The binder, a nanobody, covers a largely helical surface of a Sel1 repeat protein from Bacteroidota, where charged side chains, nonpolar ones and a loop lie close together. All structures and outcomes here are model predictions; none comes from an experiment.

Target sequence: MRKNKNFEKHKLYWLAFDHLKKSAYSGNPEGQYDYAQQFDSISFLGVNNPLYNPKKCIYWYTKSATGGYAEAYNNLADFYERGEGIRQDLKMSYELYKRGAELGSIRAKSNLEIFEKDINQGKYRL

Starting binder: QVQLVESGGGPVEAGGSLRLSCAASGRQKLYRYMAWFRQAPGKEREFLSVLNWKDGSTSIADSVKGRFTMSRDPAKITVYLQMNGLKPEDTAVYYCAAQPLVLPWLPDDEEDYSDWGQGTQVTVSS

A model of the two together, with the target as the first chain:
């Protein structure tokens, strides 16, 4: 039954959440990234994330980025670009996209190109 | 905001082949899973295939196994659906979907996905 399948998925989700929390607190940068995503604005199982908390996202993405996980720079840059959970800082956002791209994030490289286009078109002032 | 954009649909005669593409544009994020679904007129949305971006592995629904193959371009944020031996019953709108979260189950349900393309029409004539 569809209702029973979703109940089982919610149980598995919370077990995985506990695992990610342990990984994040042990200092694993990819685990910190995945844990941060539990608080991000991601629709899941037909609902918006009830755990949404941009300050927790910023905290754990920062830990993950400091540990060298390139994709965390991309997501952190996005928070600074939008000013969500933290005051907008386009200079910080730009540097974070650059760092993510330098570390091999294809997404950060693509987003950096969009950001630079926005600067060239006068949408952003650094 | 990421936009998933499908292409490659259109009219095709029975027995023919088509290759669908799905590319991410706009704001990029790390997707853990990307998938193909389809919806025929008057039917529920049907899962076809999923690709795990970390290792490139795929899973294909039994209804199309042997005829459809999913793949990716690892240099781009792009996935493909190769469709061979097309039948009139394959007529549908084909959707690309993506999920940035790591999941402890195979994401074969539409509720497992947070981002969706607008769809591309495939029409198979007899």
């Amino acid at each position: 039954m569809r209702k029973n399948k979703n109940f089982e998925k919610h149980k598995l989700y919370w077990l995985a959440f506990d695992h990610l929390k342990k990984s994040a607190y042990s200092g694993n940068p990819e685990g910190q990234y995945d844990y941060a995503q539990q608080f991000d604005s991601i629709s899941f199982l037909g609902v918006n994330n009830p755990l949404y908390n941009p300050k927790k996202c910023i905290y754990w993405y920062t830990k993950s980025a400091t540990g060298g996980y390139a994709e965390a720079y991309n997501n952190l840059a996005d928070f600074y670009e939008r000013g969500e959970g933290i005051r907008q800082d386009l200079k910080m956002s730009y540097e974070l996209y650059k760092r993510g791209a330098e570390l091999g994030s294809i997404r950060a490289k693509s987003n950096l190109e969009i950001f630079e286009k926005d600067i060239n078109q006068g949408k952003y002032r650094l | 905001q990421v936009q998933l954009v499908e292409s490659g649909g259109g009219p095709v005669e029975a027995g023919g082949s088509l290759r669908l593409s799905c590319a991410a544009s706009g704001r990029q994020k790390l997707y853990r899973y990307m998938a193909w679904f389809r919806q025929a007129p008057g039917k529920e949305r049907e899962f076809l295939s999923v690709l795990n971006w970390k290792d490139g592995s795929t899973s294909i629904a039994d209804s199309v196994k042997g005829r459809f193959t999913m793949s990716r371009d690892p240099a781009k944020i792009t996935v493909y659906l190769q469709m061979n031996g097309l039948k009139p019953e394959d007529t549908a709108v084909y959707y690309c979907a993506a999920q940035p979260l790591v999941l402890p189950w195979l994401p074969d349900d539409e509720e497992d996905y947070s981002d969706w393309g607008q769809g591309t029409q495939v029409t198979v004539s007899s």

Numbering runs sequentially along each chain, without an antibody scheme. Each trial makes replacements in the incumbent, the best binder so far, and is compared with it. Contacts pair a binder residue, named first, with target residues.

## Trial 1

Q: Binder Arg27 (CDR1) forms salt bridges with target Asp78 and Glu81, and binder Lys54 (CDR2) with target Glu30. What does R27G+K54V do?

A: It is predicted to destabilize the complex greatly. Gly27 makes a backbone hydrogen bond to Asn111, and Val54 has no steady partner. Either loss of charge pairing could be responsible.

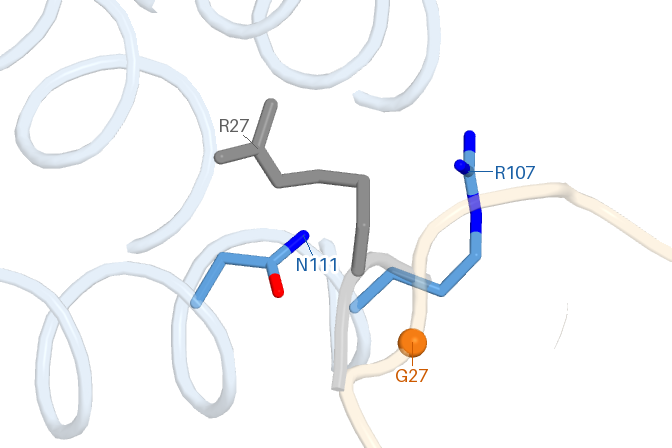
R27G near target Arg107 and Asn111, with the old binder overlaid on the new pose (old side chain gray, new residue orange, target blue). Each close-up shows one of several predicted models, with close polar atoms joined by dashes; the text follows the consensus of the predictions, so the two can differ.

## Trial 2

Q: In CDR3, Pro100 rests on target Ile42 and Val102 on target Asp34. How does P100W+V102S fare?

A: Destabilization is predicted. Trp100 still meets Ile42, but Ser102 loses its contact and binder Glu111 leaves target Leu45, suggesting a disturbed loop.

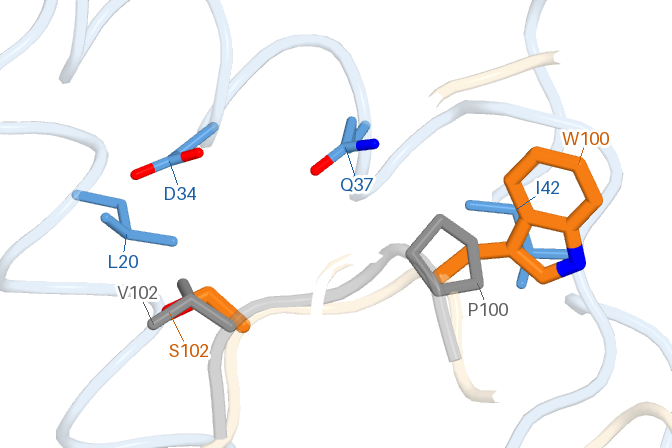
P100W+V102S with target Leu20, Asp34, Gln37 and Ile42.

## Trial 3

Q: CDR3's Gln99 grazes target Ile42, Ser43 and Phe44, while Trp105 lies against target Lys9, Leu12, Tyr13 and Phe44. What follows from Q99I+W105F?

A: The pair is predicted to destabilize the complex. Ile99 gains Phe44, but Phe105 keeps only Lys9 and Leu12. Reduced aromatic packing may contribute.

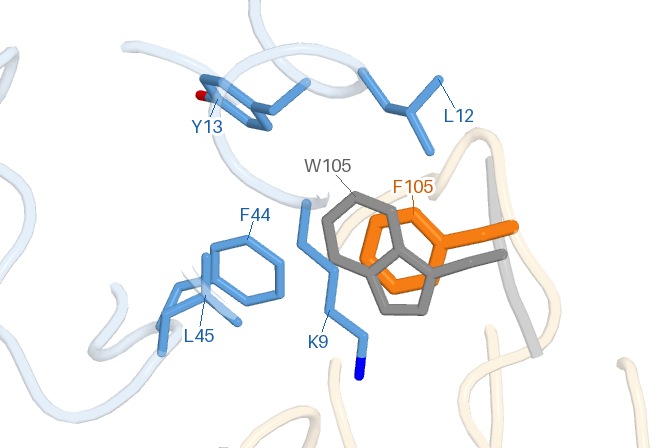
W105F with target Lys9, Leu12, Tyr13 and Phe44.

## Trial 4

Q: Binder Pro100 touches target Ile42, and Pro104, also in CDR3, touches target Leu12 and Ala16. What about P100E+P104D?

A: The model predicts severe destabilization. Glu100 retains Ile42, and Asp104 only Ala16. Carboxylates probably give up water here without finding a compensating charge.

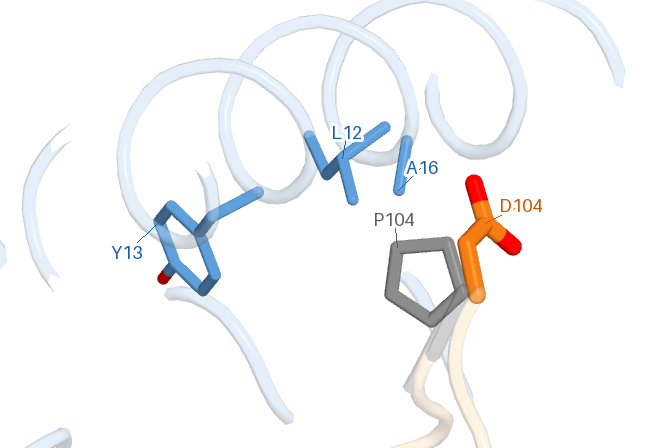
P104D with target Leu12, Tyr13 and Ala16.

## Trial 5

Q: CDR1's Tyr31 brushes target Arg107, and binder Trp105 contacts target Lys9, Leu12, Tyr13 and Phe44. What does Y31Q+W105F do?

A: It is predicted to stabilize the complex, and both replacements enter the incumbent. Gln31 has no steady contact; Phe105 holds Lys9, Leu12 and, unlike in trial 3, Phe44. The smaller ring evidently can fit, but the contacts do not explain the gain.

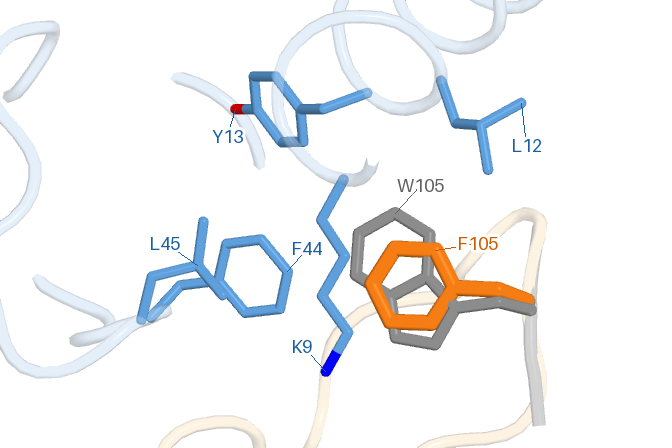
W105F beside target Lys9, Leu12, Phe44 and Leu45.

## Trial 6

Q: CDR1's Leu30 sits against target Glu71, and CDR3's Leu103 against target Phe44. How does L30I+L103N compare?

A: Marked destabilization is predicted. Ile30 reaches Tyr33, Glu71 and Arg107, but Asn103 merely skims Tyr13, and binder Phe105 also loses Phe44. Uncovering that ring is a plausible cost.

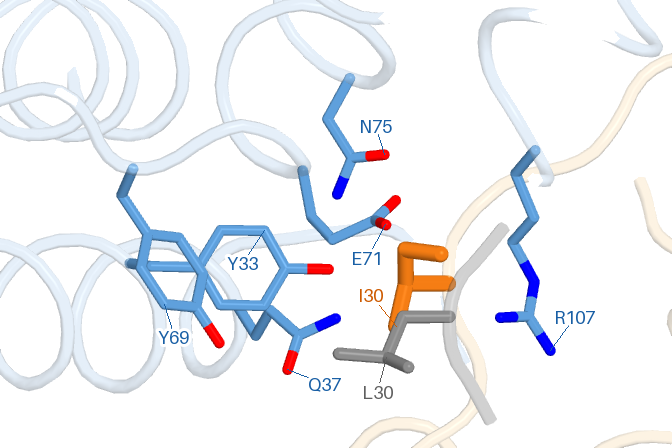
L30I with target Tyr33, Glu71 and Arg107.

## Trial 7

Q: Binder Pro104 contacts target Leu12 and Ala16. CDR3's Glu111 pairs with target Arg2, hydrogen-bonds to Asn6 and the Leu45 and Gly46 backbone, and leans on Leu45. What comes of P104N+E111D?

A: These replacements are predicted to destabilize the complex. Asn104 keeps both contacts and bonds to Leu12's backbone, while the shorter Asp111 loses only Asn6. That loss, or polarity on a nonpolar patch, may be the cause.

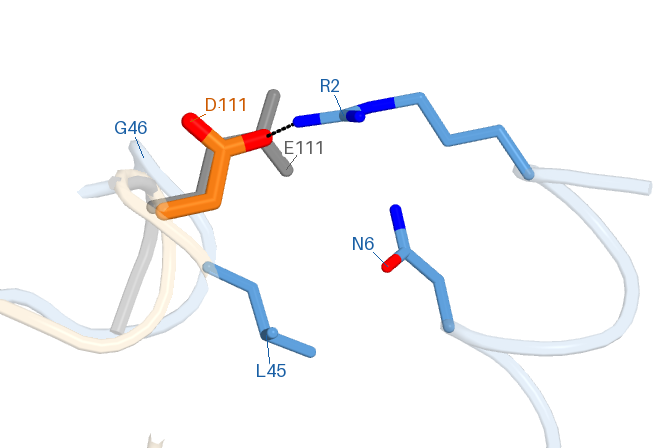
E111D with target Arg2, Asn6, Leu45 and Gly46.

## Trial 8

Q: In CDR1, Leu30 meets target Glu71, and Arg32 bridges target Glu30 and Asp34. What does L30P+R32K bring?

A: The predicted destabilization is large. Pro30 contacts Tyr33 instead, and Lys32 pairs only with Asp34. Arginine's broad guanidinium likely spans two acids better, though proline may also strain the loop.

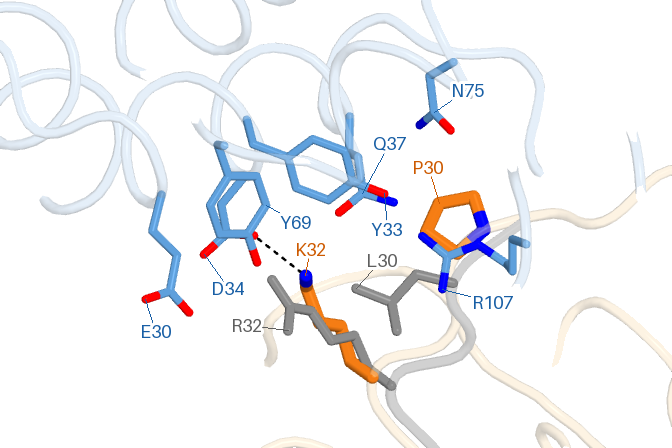
L30P+R32K with target Glu30, Tyr33 and Asp34.

## Trial 9

Q: Binder Arg27 now pairs with target Glu81 and Asp118, bonds to Asn111's backbone and rests on Ile114. Binder Pro104 touches target Leu12 and Ala16. What about R27N+P104D?

A: It is predicted to destabilize the complex sharply. Asn27 makes only glancing contacts, and Asp104 again loses Leu12. The echo of trial 4 casts suspicion on the aspartate.

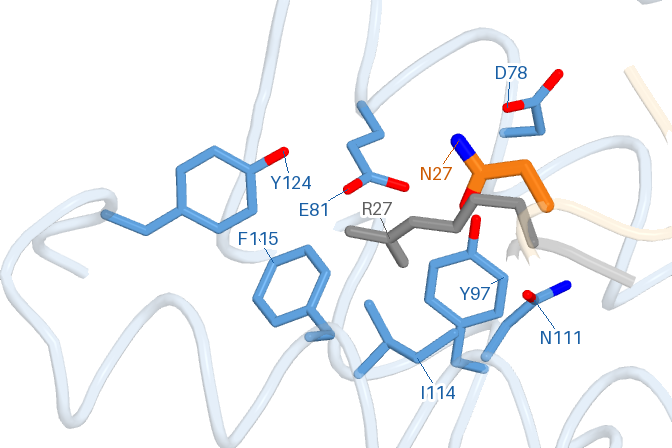
R27N with target Asp78, Glu81, Tyr97 and Asn111.

## Trial 10

Q: Binder Arg32 bridges target Glu30 and Asp34, while binder Phe105 covers target Lys9, Leu12 and Phe44. How does R32K+F105A fare?

A: Severe destabilization is predicted, and the model cannot place the binder reliably. New contacts are therefore unknown, though altering two separate anchors could explain the result.

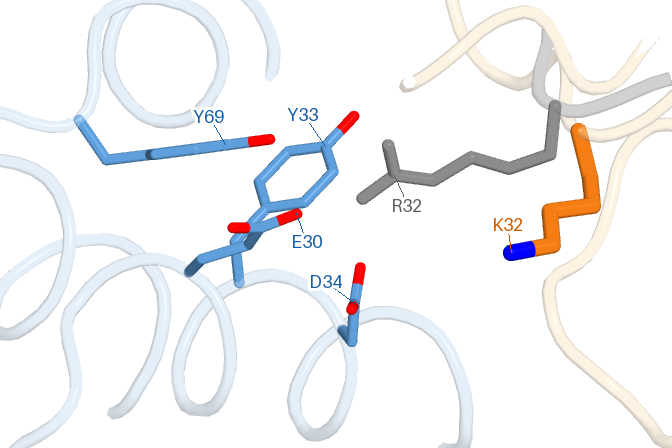
R32K with target Glu30, Tyr33, Asp34 and Tyr69.

## Trial 11

Q: CDR3's Leu101 lies on target Gln37, Ile42 and Phe44, and binder Leu103 also meets Phe44. What follows from L101I+L103Y?

A: The pair is predicted to destabilize the complex greatly. Ile101 trades Phe44 for Gln38, Tyr103 moves to Leu45, and binder Phe105 loses Phe44 too. Shape seems to matter as well as hydrophobicity.

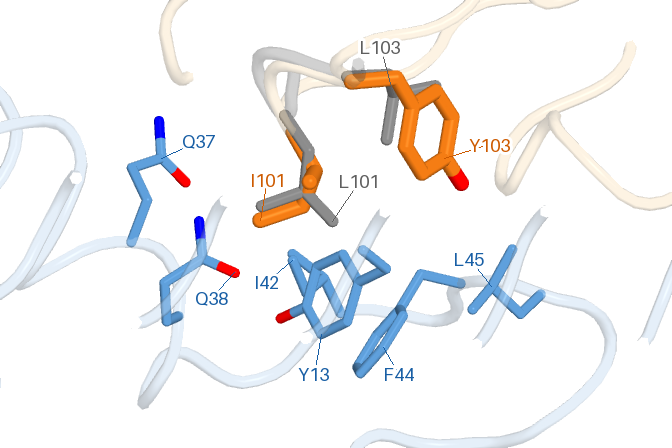
L101I+L103Y with target Gln38, Ile42, Phe44 and Leu45.

## Trial 12

Q: Binder Leu30 touches target Glu71, and binder Leu103 target Phe44. What does L30K+L103G do?

A: The model predicts heavy destabilization. Lys30 reaches Asp40, Ser41 and Ile42, forming a salt bridge but nearing the like-charged Arg82. Gly103 hardly meets the target, and binder Arg32 loses Glu30. The new bridge apparently cannot repay these losses.

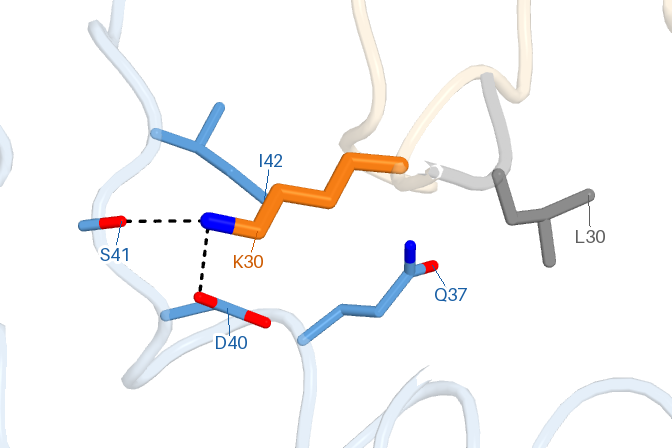
L30K near target Asp40, Ser41 and Ile42, with the old binder overlaid on the new pose.

## Trial 13

Q: Binder Arg27 engages target Glu81, Asn111, Ile114 and Asp118; binder Leu101 covers target Gln37, Ile42 and Phe44. What about R27Q+L101S?

A: A large destabilization is predicted. Gln27 hydrogen-bonds to Asp78, and Ser101 retains only Ile42. Serine is probably too small and polar to stand in for leucine, although its effect is not isolated.

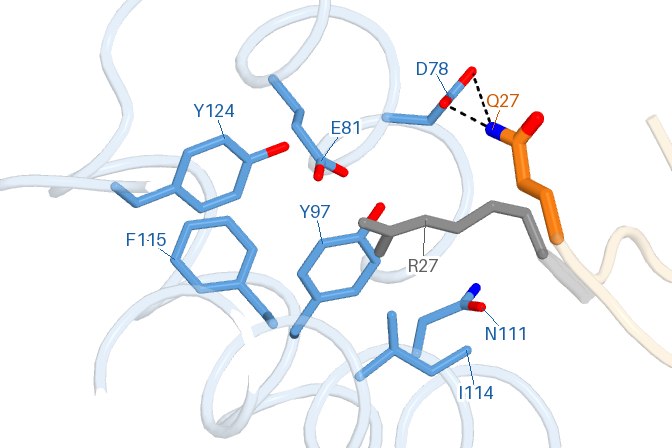
R27Q with target Asp78, Glu81, Asn111 and Ile114.

## Trial 14

Q: CDR2's Trp53 has no steady target partner, and binder Pro104 rests on target Leu12 and Ala16. How does W53E+P104L compare?

A: It is predicted to stabilize the complex and becomes the incumbent. Glu53 only brushes Arg107, while Leu104 adds Leu15 to proline's contacts, and binder Gln99 gains a bond to target Ser43's backbone. Fuller nonpolar packing is a likely reason, though Glu53 may contribute.

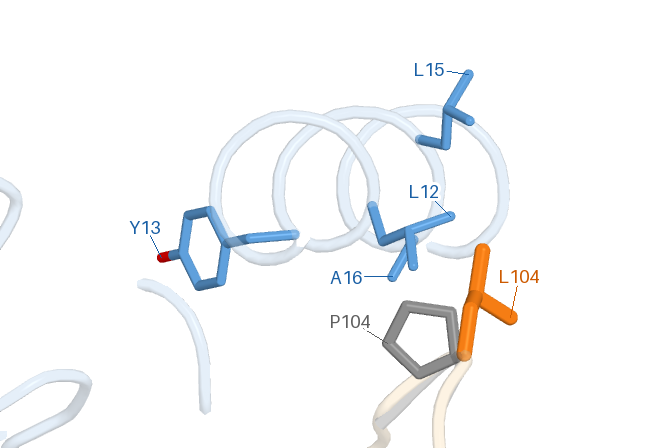
P104L with target Leu12, Tyr13, Leu15 and Ala16.

## Trial 15

Q: In CDR1, Gly26 skims target Asn111 and Ile114, while Leu30 contacts target Tyr33 and Glu71. What does G26K+L30I bring?

A: Predicted stability is about unchanged, so the incumbent stays. Lys26 approaches the like-charged Lys123, and Ile30 keeps Glu71. Isoleucine seems tolerable, pointing to L103N as the problem in trial 6.

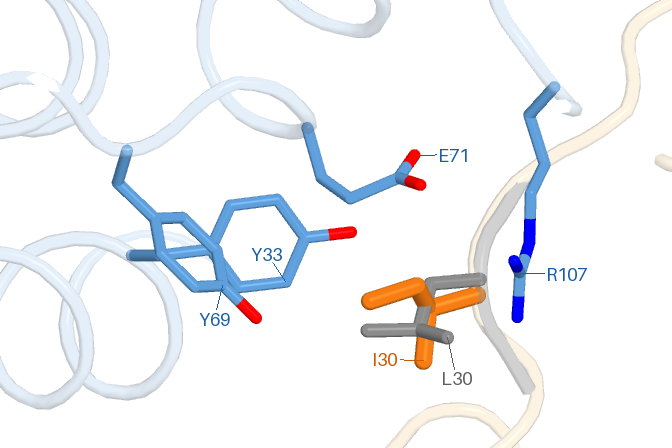
L30I beside target Tyr33, Tyr69, Glu71 and Arg107.

## Trial 16

Q: Binder Gln99 bonds to target Ser43's backbone, and binder Phe105 meets target Lys9, Leu12 and Phe44. What comes of Q99I+F105Y?

A: The pair is predicted neither to stabilize nor to destabilize the complex appreciably, and is not kept. Ile99 loses the bond, but Tyr105 preserves all three contacts, suggesting that either ring serves.

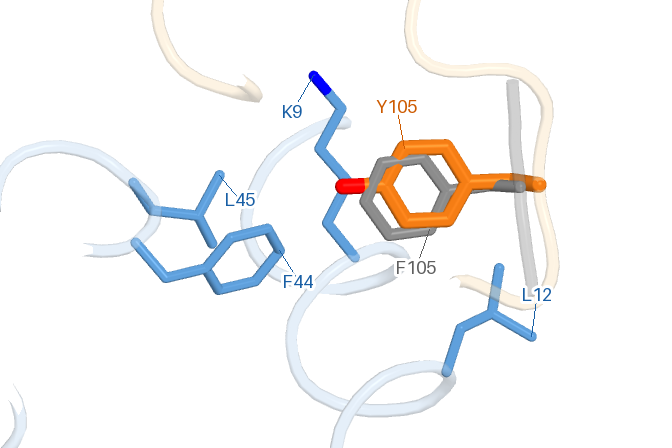
F105Y with target Lys9, Leu12, Phe44 and Leu45.

## Trial 17

Q: Binder Gly26 grazes target Asn111 and Ile114, and CDR3's Ser114 touches target Ser43. How does G26E+S114Y fare?

A: Little change is predicted, and the incumbent remains. Glu26 stays peripheral. Tyr114 adds Ile42, but binder Pro100 loses it and Gln99 loses its Ser43 bond, so the effects may cancel.

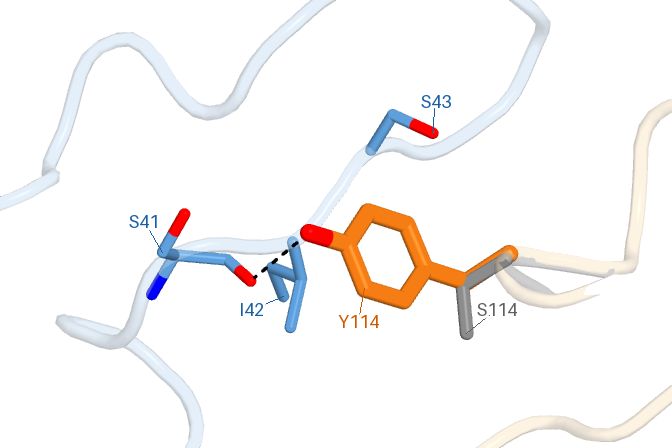
S114Y with target Ser41, Ile42 and Ser43.

## Trial 18

Q: Binder Arg27 pairs with target Glu81 and Asp118 and lies on Asn111 and Ile114. CDR3's Asp108 pairs with target Lys5. What does R27S+D108Q do?

A: Predicted stability holds roughly level, leaving the incumbent in place. Ser27 only skims Asp78 and Asn111, and Gln108 has no steady partner. These salt bridges appear dispensable, shifting suspicion in trials 1, 9 and 13 toward K54V, P104D and L101S.

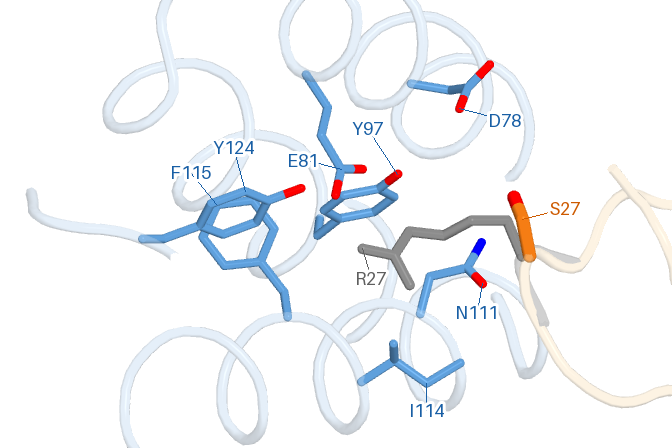
R27S with target Asp78, Glu81, Asn111 and Ile114.

## What the target wants

The best design, from trial 14, carries Y31Q+W53E+P104L+W105F. These replacements are together predicted to stabilize the complex relative to the start, with a confidently modelled interface.

Final binder: QVQLVESGGGPVEAGGSLRLSCAASGRQKLQRYMAWFRQAPGKEREFLSVLNEKDGSTSIADSVKGRFTMSRDPAKITVYLQMNGLKPEDTAVYYCAAQPLVLLFLPDDEEDYSDWGQGTQVTVSS

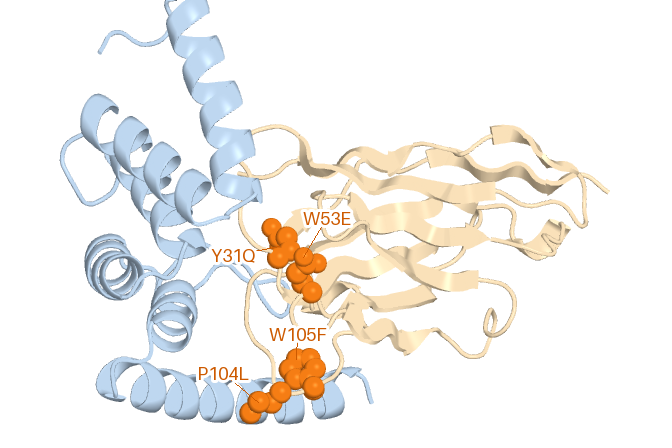
The final complex, with the target pale blue, the binder pale orange and side chains changed from the start as orange spheres.

The predictions favor a nonpolar CDR3: leucine at binder 101 against target Gln37 and Ile42, leucine at 103 against Phe44, leucine at 104 over Leu12, Leu15 and Ala16, and an aromatic ring at 105 against Lys9, Leu12 and Phe44. They also favor keeping binder Arg32 and Lys54 at the acidic patch around target Glu30, binder Glu111 beside target Asn6 and Leu45, and leucine or isoleucine at binder 30 against target Glu71.

Binder positions 26, 27, 108 and 114 look more forgiving. The predictions argue against acids at binder 100 and 104, small or polar side chains at 101 to 103, and reshaping that uncovers target Phe44. Because every trial pairs two replacements, these preferences remain inferences.